A lone tryptophan, set in a loop between a leucine and a pair of glycines, marks this site on the target, a bacterial cyclophilin-like domain-containing protein. Facing it is a helical minibinder of 94 residues. All structures and binding effects described here are computed, and none has been measured in a laboratory.

Target sequence: MTIDKMVVRFKDKSIMKGRTSDFSLDKTFFHLKLLSGEVVNVDIEKLKAVFHVKSLTGNKNYKCLYKDPILWGGNKVKVQFFDGEVMIGYTPYHISGNKAVLITPADLQCNNKQVFVVTSATKEITFL

Starting binder: SDEEDDEQYVEKARELARRLAAGDEKALQEIVDLLAMNQGDKPLFLEMMDGLIDALIDSEDIFVRLLERLVEEIGMLPPHAEEFLEEFRERKNQ

Folding the sequences together gives this model.
Amino acid sequence: MTIDKMVVRFKDKSIMKGRTSDFSLDKTFFHLKLLSGEVVNVDIEKLKAVFHVKSLTGNKNYKCLYKDPILWGGNKVKVQFFDGEVMIGYTPYHISGNKAVLITPADLQCNNKQVFVVTSATKEITFL
Amino acid sequence: SDEEDDEQYVEKARELARRLAAGDEKALQEIVDLLAMNQGDKPLFLEMMDGLIDALIDSEDIFVRLLERLVEEIGMLPPHAEEFLEEFRERKNQ
Repeated sequence: MTIDKMVVRFKDKSIMKGRTSDFSLDKTFFHLKLLSGEVVNVDIEKLKAVFHVKSLTGNKNYKCLYKDPILWGGNKVKVQFFDGEVMIGYTPYHISGNKAVLITPADLQCNNKQVFVVTSATKEITFL
Repeated sequence: SDEEDDEQYVEKARELARRLAAGDEKALQEIVDLLAMNQGDKPLFLEMMDGLIDALIDSEDIFVRLLERLVEEIGMLPPHAEEFLEEFRERKNQ
């Protein structure tokens, strides 16, 4: 069952979009079925981040806001990537990922359900 | 969120719950992961929780274990876990 819609951003700034059924935080790779139908093997260490999205055709220029973090008791964090990009969100009590940090948006209009930030792409992660 | 995809997530949650109730302890972490991946889609999250209550209605101890794991791992607030448990118990008594 390939219901997980993903936008995958690579450290080299390339992007792939597709569906997967075998993404997991404890794996080193997963398979992504592209819109073309081609299935590719994605190496997690080559990634900047994986975005689990509501729609593959969402507005990618929409900037997710965190003004109404309504229900989650996790820790507010700021992620600074080596490429200069900054992301703010909430993470569970444990940063257990030796490979990724889980970031949850609080903006109900945001297309992202969850963001998996690859730790090796980050310059610094700051709890706010 | 695509309504067809949402129905598949809810059915997946129900299937995992049935596996868990049948003794497959690996299903507990799979449920937690499934909910965590969808934390930013509150309507879907609530539909999945509703399905889990139905599927685990005869296994209150298992449902409590799930709620404890959600508080610990995905940041569910204790008052919200209590609300889900109250809903479970109300439905169990119908």

At the start, the binder's first helix lies against the target's N-terminal segment. Binder residues 36 to 41, at the end of helix 2 and in the following loop, meet target His52, Lys113 and Gln114, while later residues reach the loop carrying target Trp72. Each trial alters the current lead, the best binder so far, and is judged against it.

What does Met37Ile do in helix 2?

Result: Predicted affinity falls. Met37 rests against target Asp4 and His52, and its backbone hydrogen-bonds to His52. The variant cannot be placed reliably, perhaps because isoleucine, branched close to its backbone, cannot imitate the flexible methionine. The starting design remains the current lead.

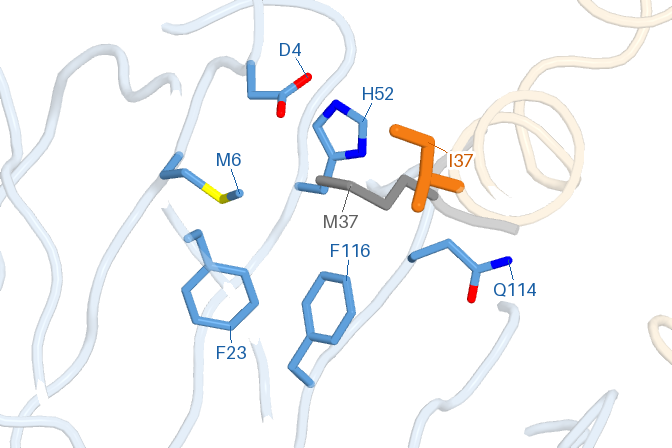
Met37Ile, with the old side chain in gray, the new one in orange and target residues, including Asp4, Phe23 and His52, in blue. In every panel, a dashed line is a polar contact in that particular model; only those that persist from model to model count as bonds in the text.

How do Asp33Tyr in helix 2 and Gln39Leu in the following loop fare together?

Result: The modelled interface improves, and both substitutions are carried forward. Asp33 has no stable partner, whereas Tyr33 grazes target Leu25. Gln39 lies against target Trp72 and hydrogen-bonds to Gln114; Leu39 instead meets target Thr104. Binder Glu73 also gains contact with target His94. Added nonpolar surface may help, but neither substitution can be credited alone.

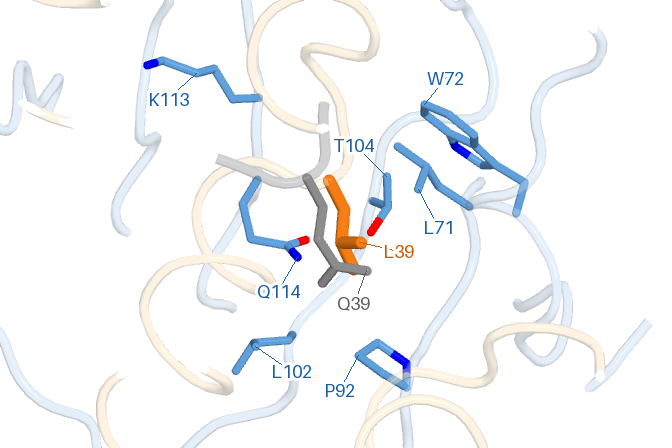
Gln39Leu among target residues including Trp72, Thr104 and Gln114.

What follows from Phe45Tyr in helix 3?

Result: The predicted loss is large. In the current lead, Phe45 leans on target Leu71, but with tyrosine no dependable binding arrangement emerges. The only addition is a hydroxyl, which may be costly to bury in nonpolar surroundings. Phe45 stays.

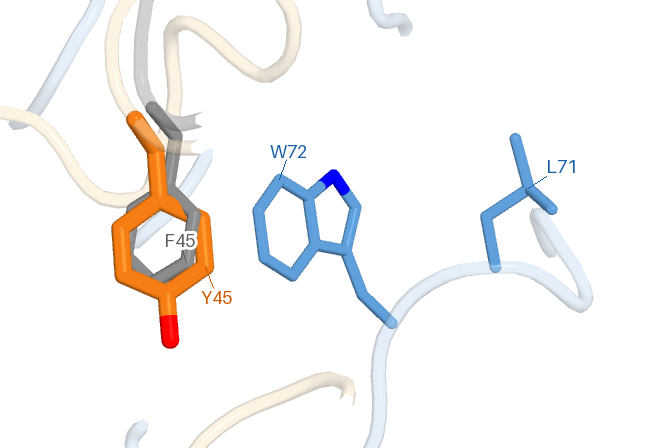
Phe45Tyr beside target Leu71 and Trp72.

What if Asp2Glu in helix 1 is paired with Asn38Ser in helix 2?

Result: Predicted affinity decreases sharply, and neither is kept. Asp2 forms a salt bridge with target Lys5, and Asn38 hydrogen-bonds to target Lys113. The variant's placement is uncertain. Lengthening one side chain and shortening the other could misalign these polar contacts, though their effects cannot be separated.

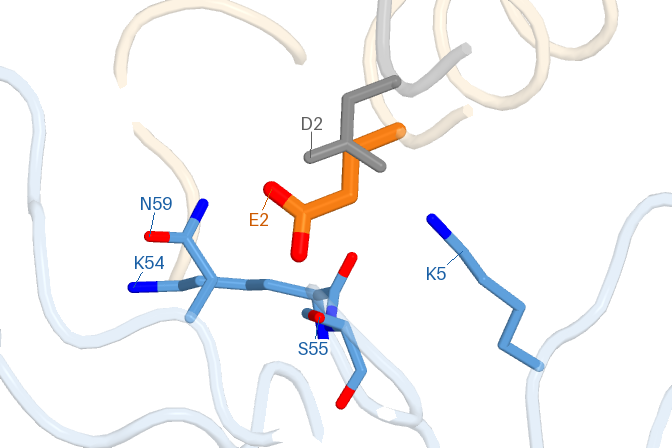
Asp2Glu, with the variant laid onto the earlier design's pose near target Lys5, Lys54 and Ser55.

How does helix 1 respond to Asp5Met?

Result: The substitution is predicted to be very harmful and is dropped. Asp5 forms salt bridges with target Lys5 and Arg19. Neutral methionine cannot pair with those positive charges, which may be why the variant finds no convincing position on the target.

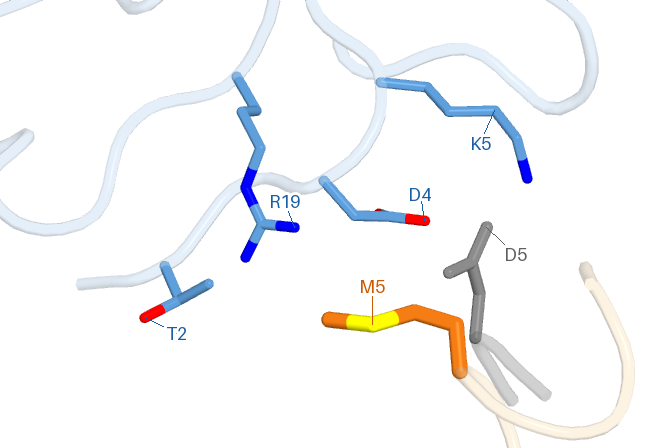
Asp5Met with target Thr2, Asp4, Lys5 and Arg19.

What comes of Ala17Gly in helix 1 together with Leu39Met in the loop?

Result: Predicted affinity is essentially unchanged, and the current lead stands. Position 17 makes no lasting target contact in either form. Position 39 shifts from target Thr104 to Trp72, and the backbone of binder Glu72 gains a hydrogen bond to target His94. Methionine seems a reasonable stand-in for leucine, although the two substitutions could offset each other.

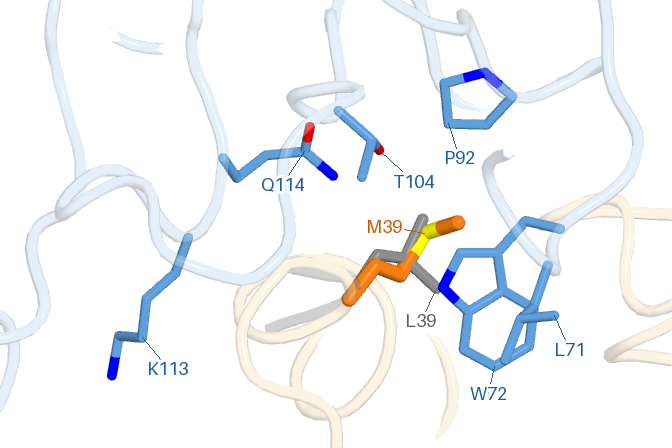
Leu39Met near target Trp72, Pro92 and Thr104.

What is the effect of Gly40Tyr in the same loop?

Result: The modelled interface deteriorates severely. Gly40 makes a backbone-to-backbone hydrogen bond with target Lys113, and the tyrosine variant has no trustworthy fit. Such a close approach probably leaves little room for a ring, or needs a backbone shape that favors glycine. Gly40 is retained.

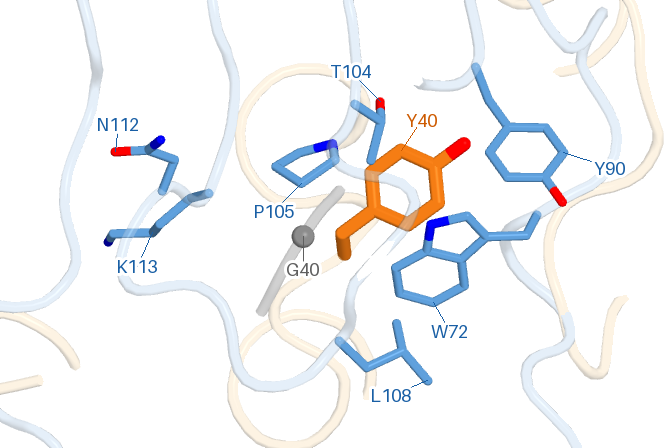
Gly40Tyr, with the variant laid onto the earlier design's pose near target Thr104, Leu108 and Lys113.

One residue along, what does Asp41Glu bring?

Result: It brings a large predicted loss and is discarded. Asp41 nestles against target Lys54 and Lys113; with glutamate, the binder's position becomes unclear. Since the charge is the same, side-chain length and geometry are the likely issue.

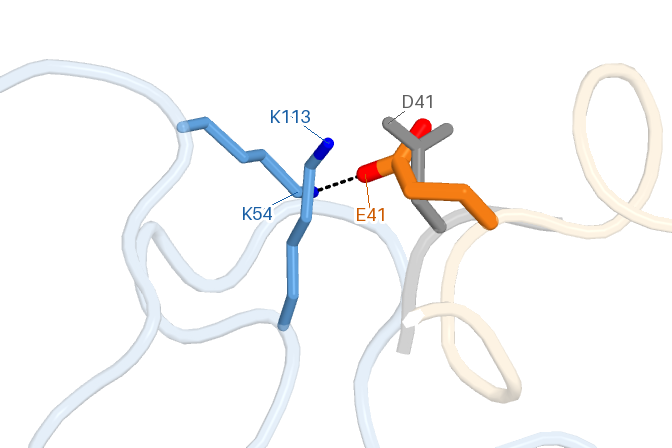
Asp41Glu with target Lys54 and Lys113.

How does Tyr9Phe in helix 1 turn out?

Result: Predicted affinity falls steeply, so Tyr9 stays. The tyrosine lies against target Ile3 and hydrogen-bonds to its backbone, as well as to target Asp4 and His52. The variant cannot be positioned with confidence. Phenylalanine keeps the ring but lacks the hydroxyl, suggesting that the hydrogen bonds matter greatly here.

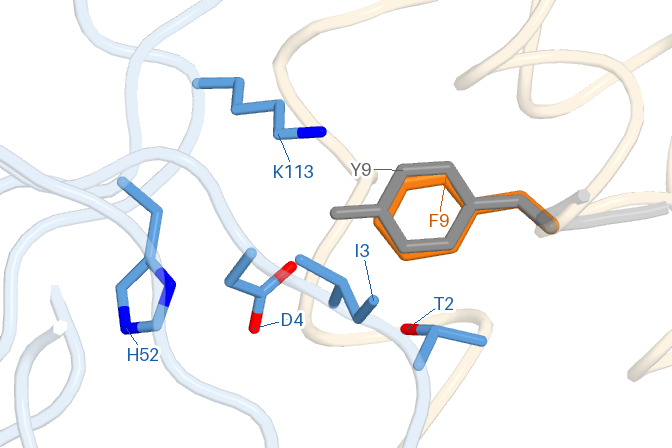
Tyr9Phe near target Ile3, Asp4 and His52.

What happens when Met37Asp in helix 2 accompanies Leu39Phe in the loop?

Result: The pair is predicted to be strongly harmful and is set aside. In the current lead, Met37 engages target His52 through packing and a backbone hydrogen bond, while Leu39 touches target Thr104. The variant yields no reliable complex. A charge at a packing position, a bulky ring, or both could be responsible.

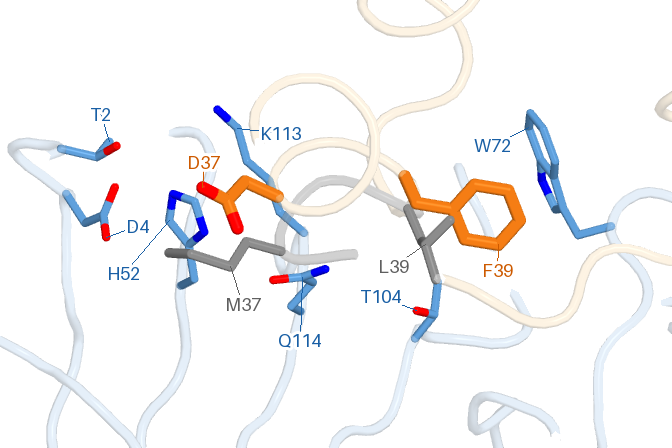
Met37Asp and Leu39Phe with target residues including His52, Trp72 and Thr104.

What does Ala36Leu do near the end of helix 2?

Result: Predicted affinity rises, and Leu36 joins the current lead. It keeps alanine's backbone hydrogen bond to target Gln114 and adds packing against target Pro92 and Leu102, apparently reaching a nonpolar patch beyond the span of a methyl group. Binder Tyr33 also gains a hydrogen bond to the backbone of target Phe23.

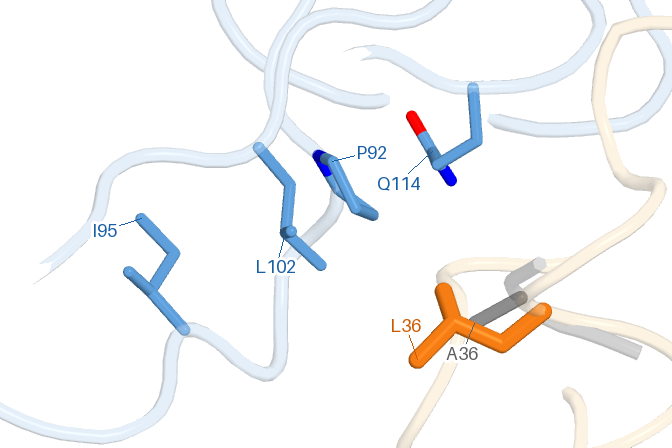
Ala36Leu with target Pro92, Ile95, Leu102 and Gln114.

How does Leu39Phe fare on its own?

Result: Predicted affinity decreases greatly, and Leu39 is kept. Leucine now sits against target Trp72, and so does phenylalanine, so the contacts alone do not explain the difference. A rigid ring may fit this space less well than leucine or methionine.

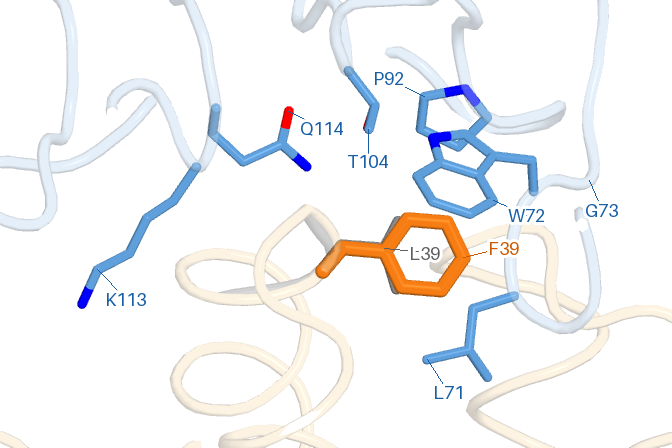
Leu39Phe near target Trp72, Thr104 and Gln114.

Over in helix 5, what follows from His80Ala?

Result: The modelled interface deteriorates markedly, so His80 remains. The histidine only brushes target Leu71, and alanine makes no persistent contact. So light a touch does not account for an effect this large.

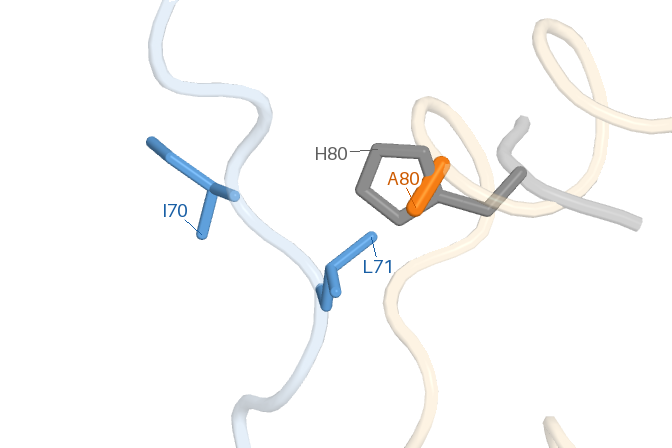
His80Ala beside target Ile70 and Leu71.

What does the charge reversal Lys42Glu do in helix 3?

Result: This is a predicted loss, and it is not adopted. Lys42 lies along target Leu71, while Glu42 touches both Leu71 and target Leu108. Lysine's long hydrocarbon stem may suit these leucines better than a carboxylate on a shorter chain.

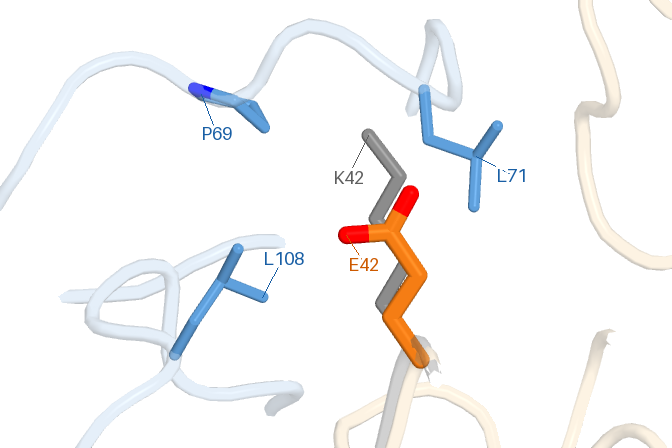
Lys42Glu with target Pro69, Leu71 and Leu108.

What about Leu77Met, in the loop before helix 5?

Result: Predicted affinity increases, and Met77 is carried forward. Leu77 contacts target Trp72 and Gly73. Met77 still packs against the tryptophan and adds a backbone-to-backbone hydrogen bond with it, perhaps because an unbranched side chain lets the loops settle together. Elsewhere, binder Lys12 comes to rest on target Thr2.

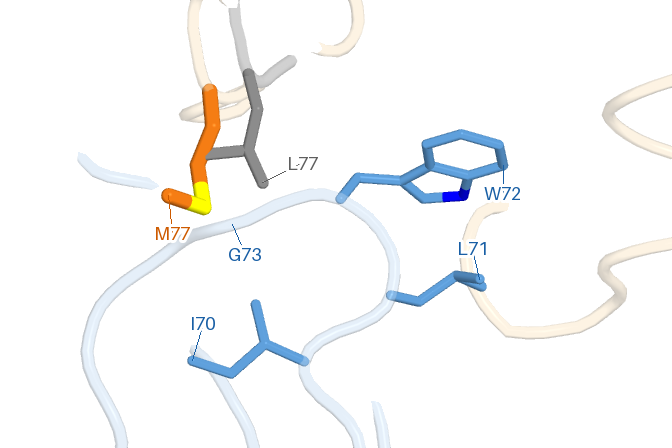
Leu77Met beside target Leu71, Trp72 and Gly73.

Back in helix 3, how does Lys42Met compare?

Result: Predicted affinity falls a long way, and Lys42 stays. Met42 keeps the contact with target Leu71 and adds Trp72. Binder Gly75 and Met77 gain backbone hydrogen bonds to target Gly73 and Leu71 respectively, and binder His80 meets that leucine. However, binder Asp2 loses its hydrogen bond and packing with target Ser55, and binder Asp5 its packing with target Lys5. The binder may be shifting toward the tryptophan loop at the expense of helix 1.

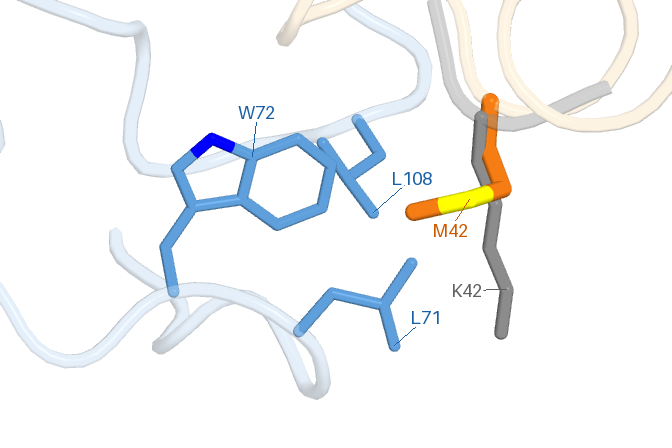
Lys42Met with target Leu71, Trp72 and Leu108.

What is the outcome of Leu36Phe in helix 2?

Result: A large predicted loss leaves Leu36 in place. Leucine contacts target Ile95 and Leu102; phenylalanine meets target Pro92, Tyr93 and Leu102, keeping the backbone hydrogen bond to Gln114. Meanwhile, binder Tyr33 leaves target Leu25, binder Leu46 leaves target Trp72, and binder His80 loses its hydrogen bond to the backbone of target Leu71. The larger ring may wedge the surfaces apart.

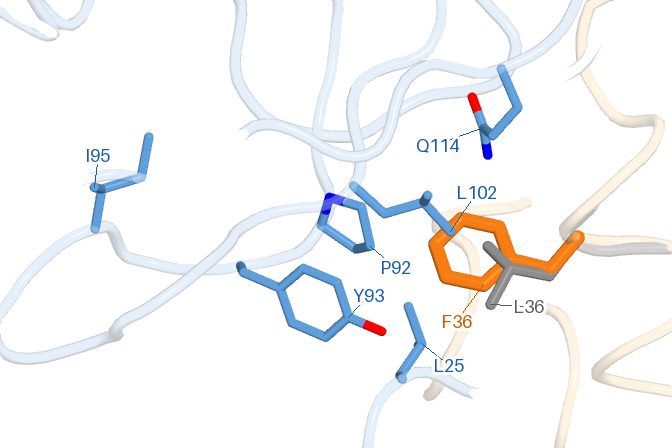
Leu36Phe among target Pro92, Tyr93, Ile95 and Leu102.

What does Gly75Val do in the loop before helix 5?

Result: The modelled interface deteriorates substantially, and Gly75 is retained. Glycine makes a backbone-to-backbone hydrogen bond with target Gly74, whereas valine merely skims target Trp72. Binder Lys12 also loses touch with target Thr2. A branched side chain probably hinders the close meeting of the two backbones.

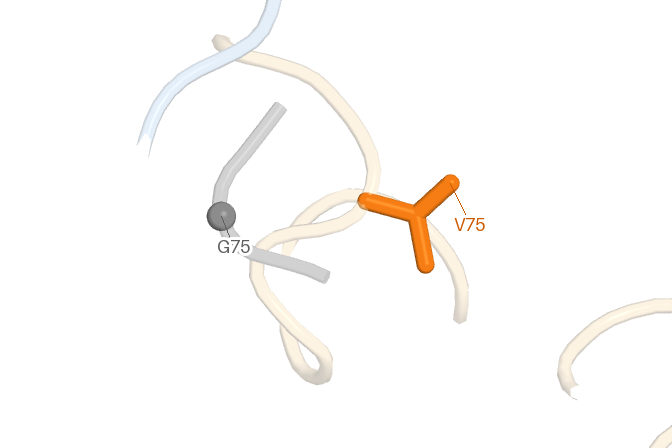
Gly75Val, with the old binder laid onto the new pose and no target residue close enough to be drawn.

The best design overall carries Asp33Tyr, Ala36Leu, Gln39Leu and Leu77Met. It shows a large predicted gain over the start, and its interface is modelled with confidence.

Final binder: SDEEDDEQYVEKARELARRLAAGDEKALQEIVYLLLMNLGDKPLFLEMMDGLIDALIDSEDIFVRLLERLVEEIGMMPPHAEEFLEEFRERKNQ

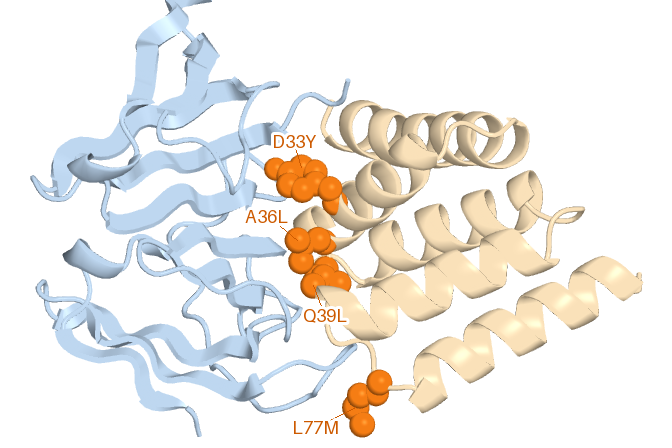
The whole final complex, with the target pale blue, the binder pale orange and the side chains that differ from the start as orange spheres.

The predictions favor a binder that combines precise polar contacts with moderately sized nonpolar ones. On the polar side, they favor Asp5 facing target Lys5 and Arg19, the hydroxyl of Tyr9 reaching target Asp4 and His52, and the short Asp41 beside target Lys54 and Lys113. Binder Asp2 and Asn38 also appear worth keeping, though they are tested only together.

For packing, the predictions favor Leu36 against target Ile95 and Leu102, Met37 against target Phe23 and His52, and binder Leu39, Phe45 and Met77 around target Trp72. Binder Tyr33, beside target Leu25, is supported only jointly with Leu39. Binder Gly40 and Gly75 suit the places where backbones pair, and Lys42 and His80 do better than the replacements tried. The changes to avoid, by these predictions, are aromatic rings at binder positions 36, 39 and 40, branching next to the backbone at 37 and 75, a hydroxyl at 45, and the removal of the charge at 5 or the hydroxyl at 9.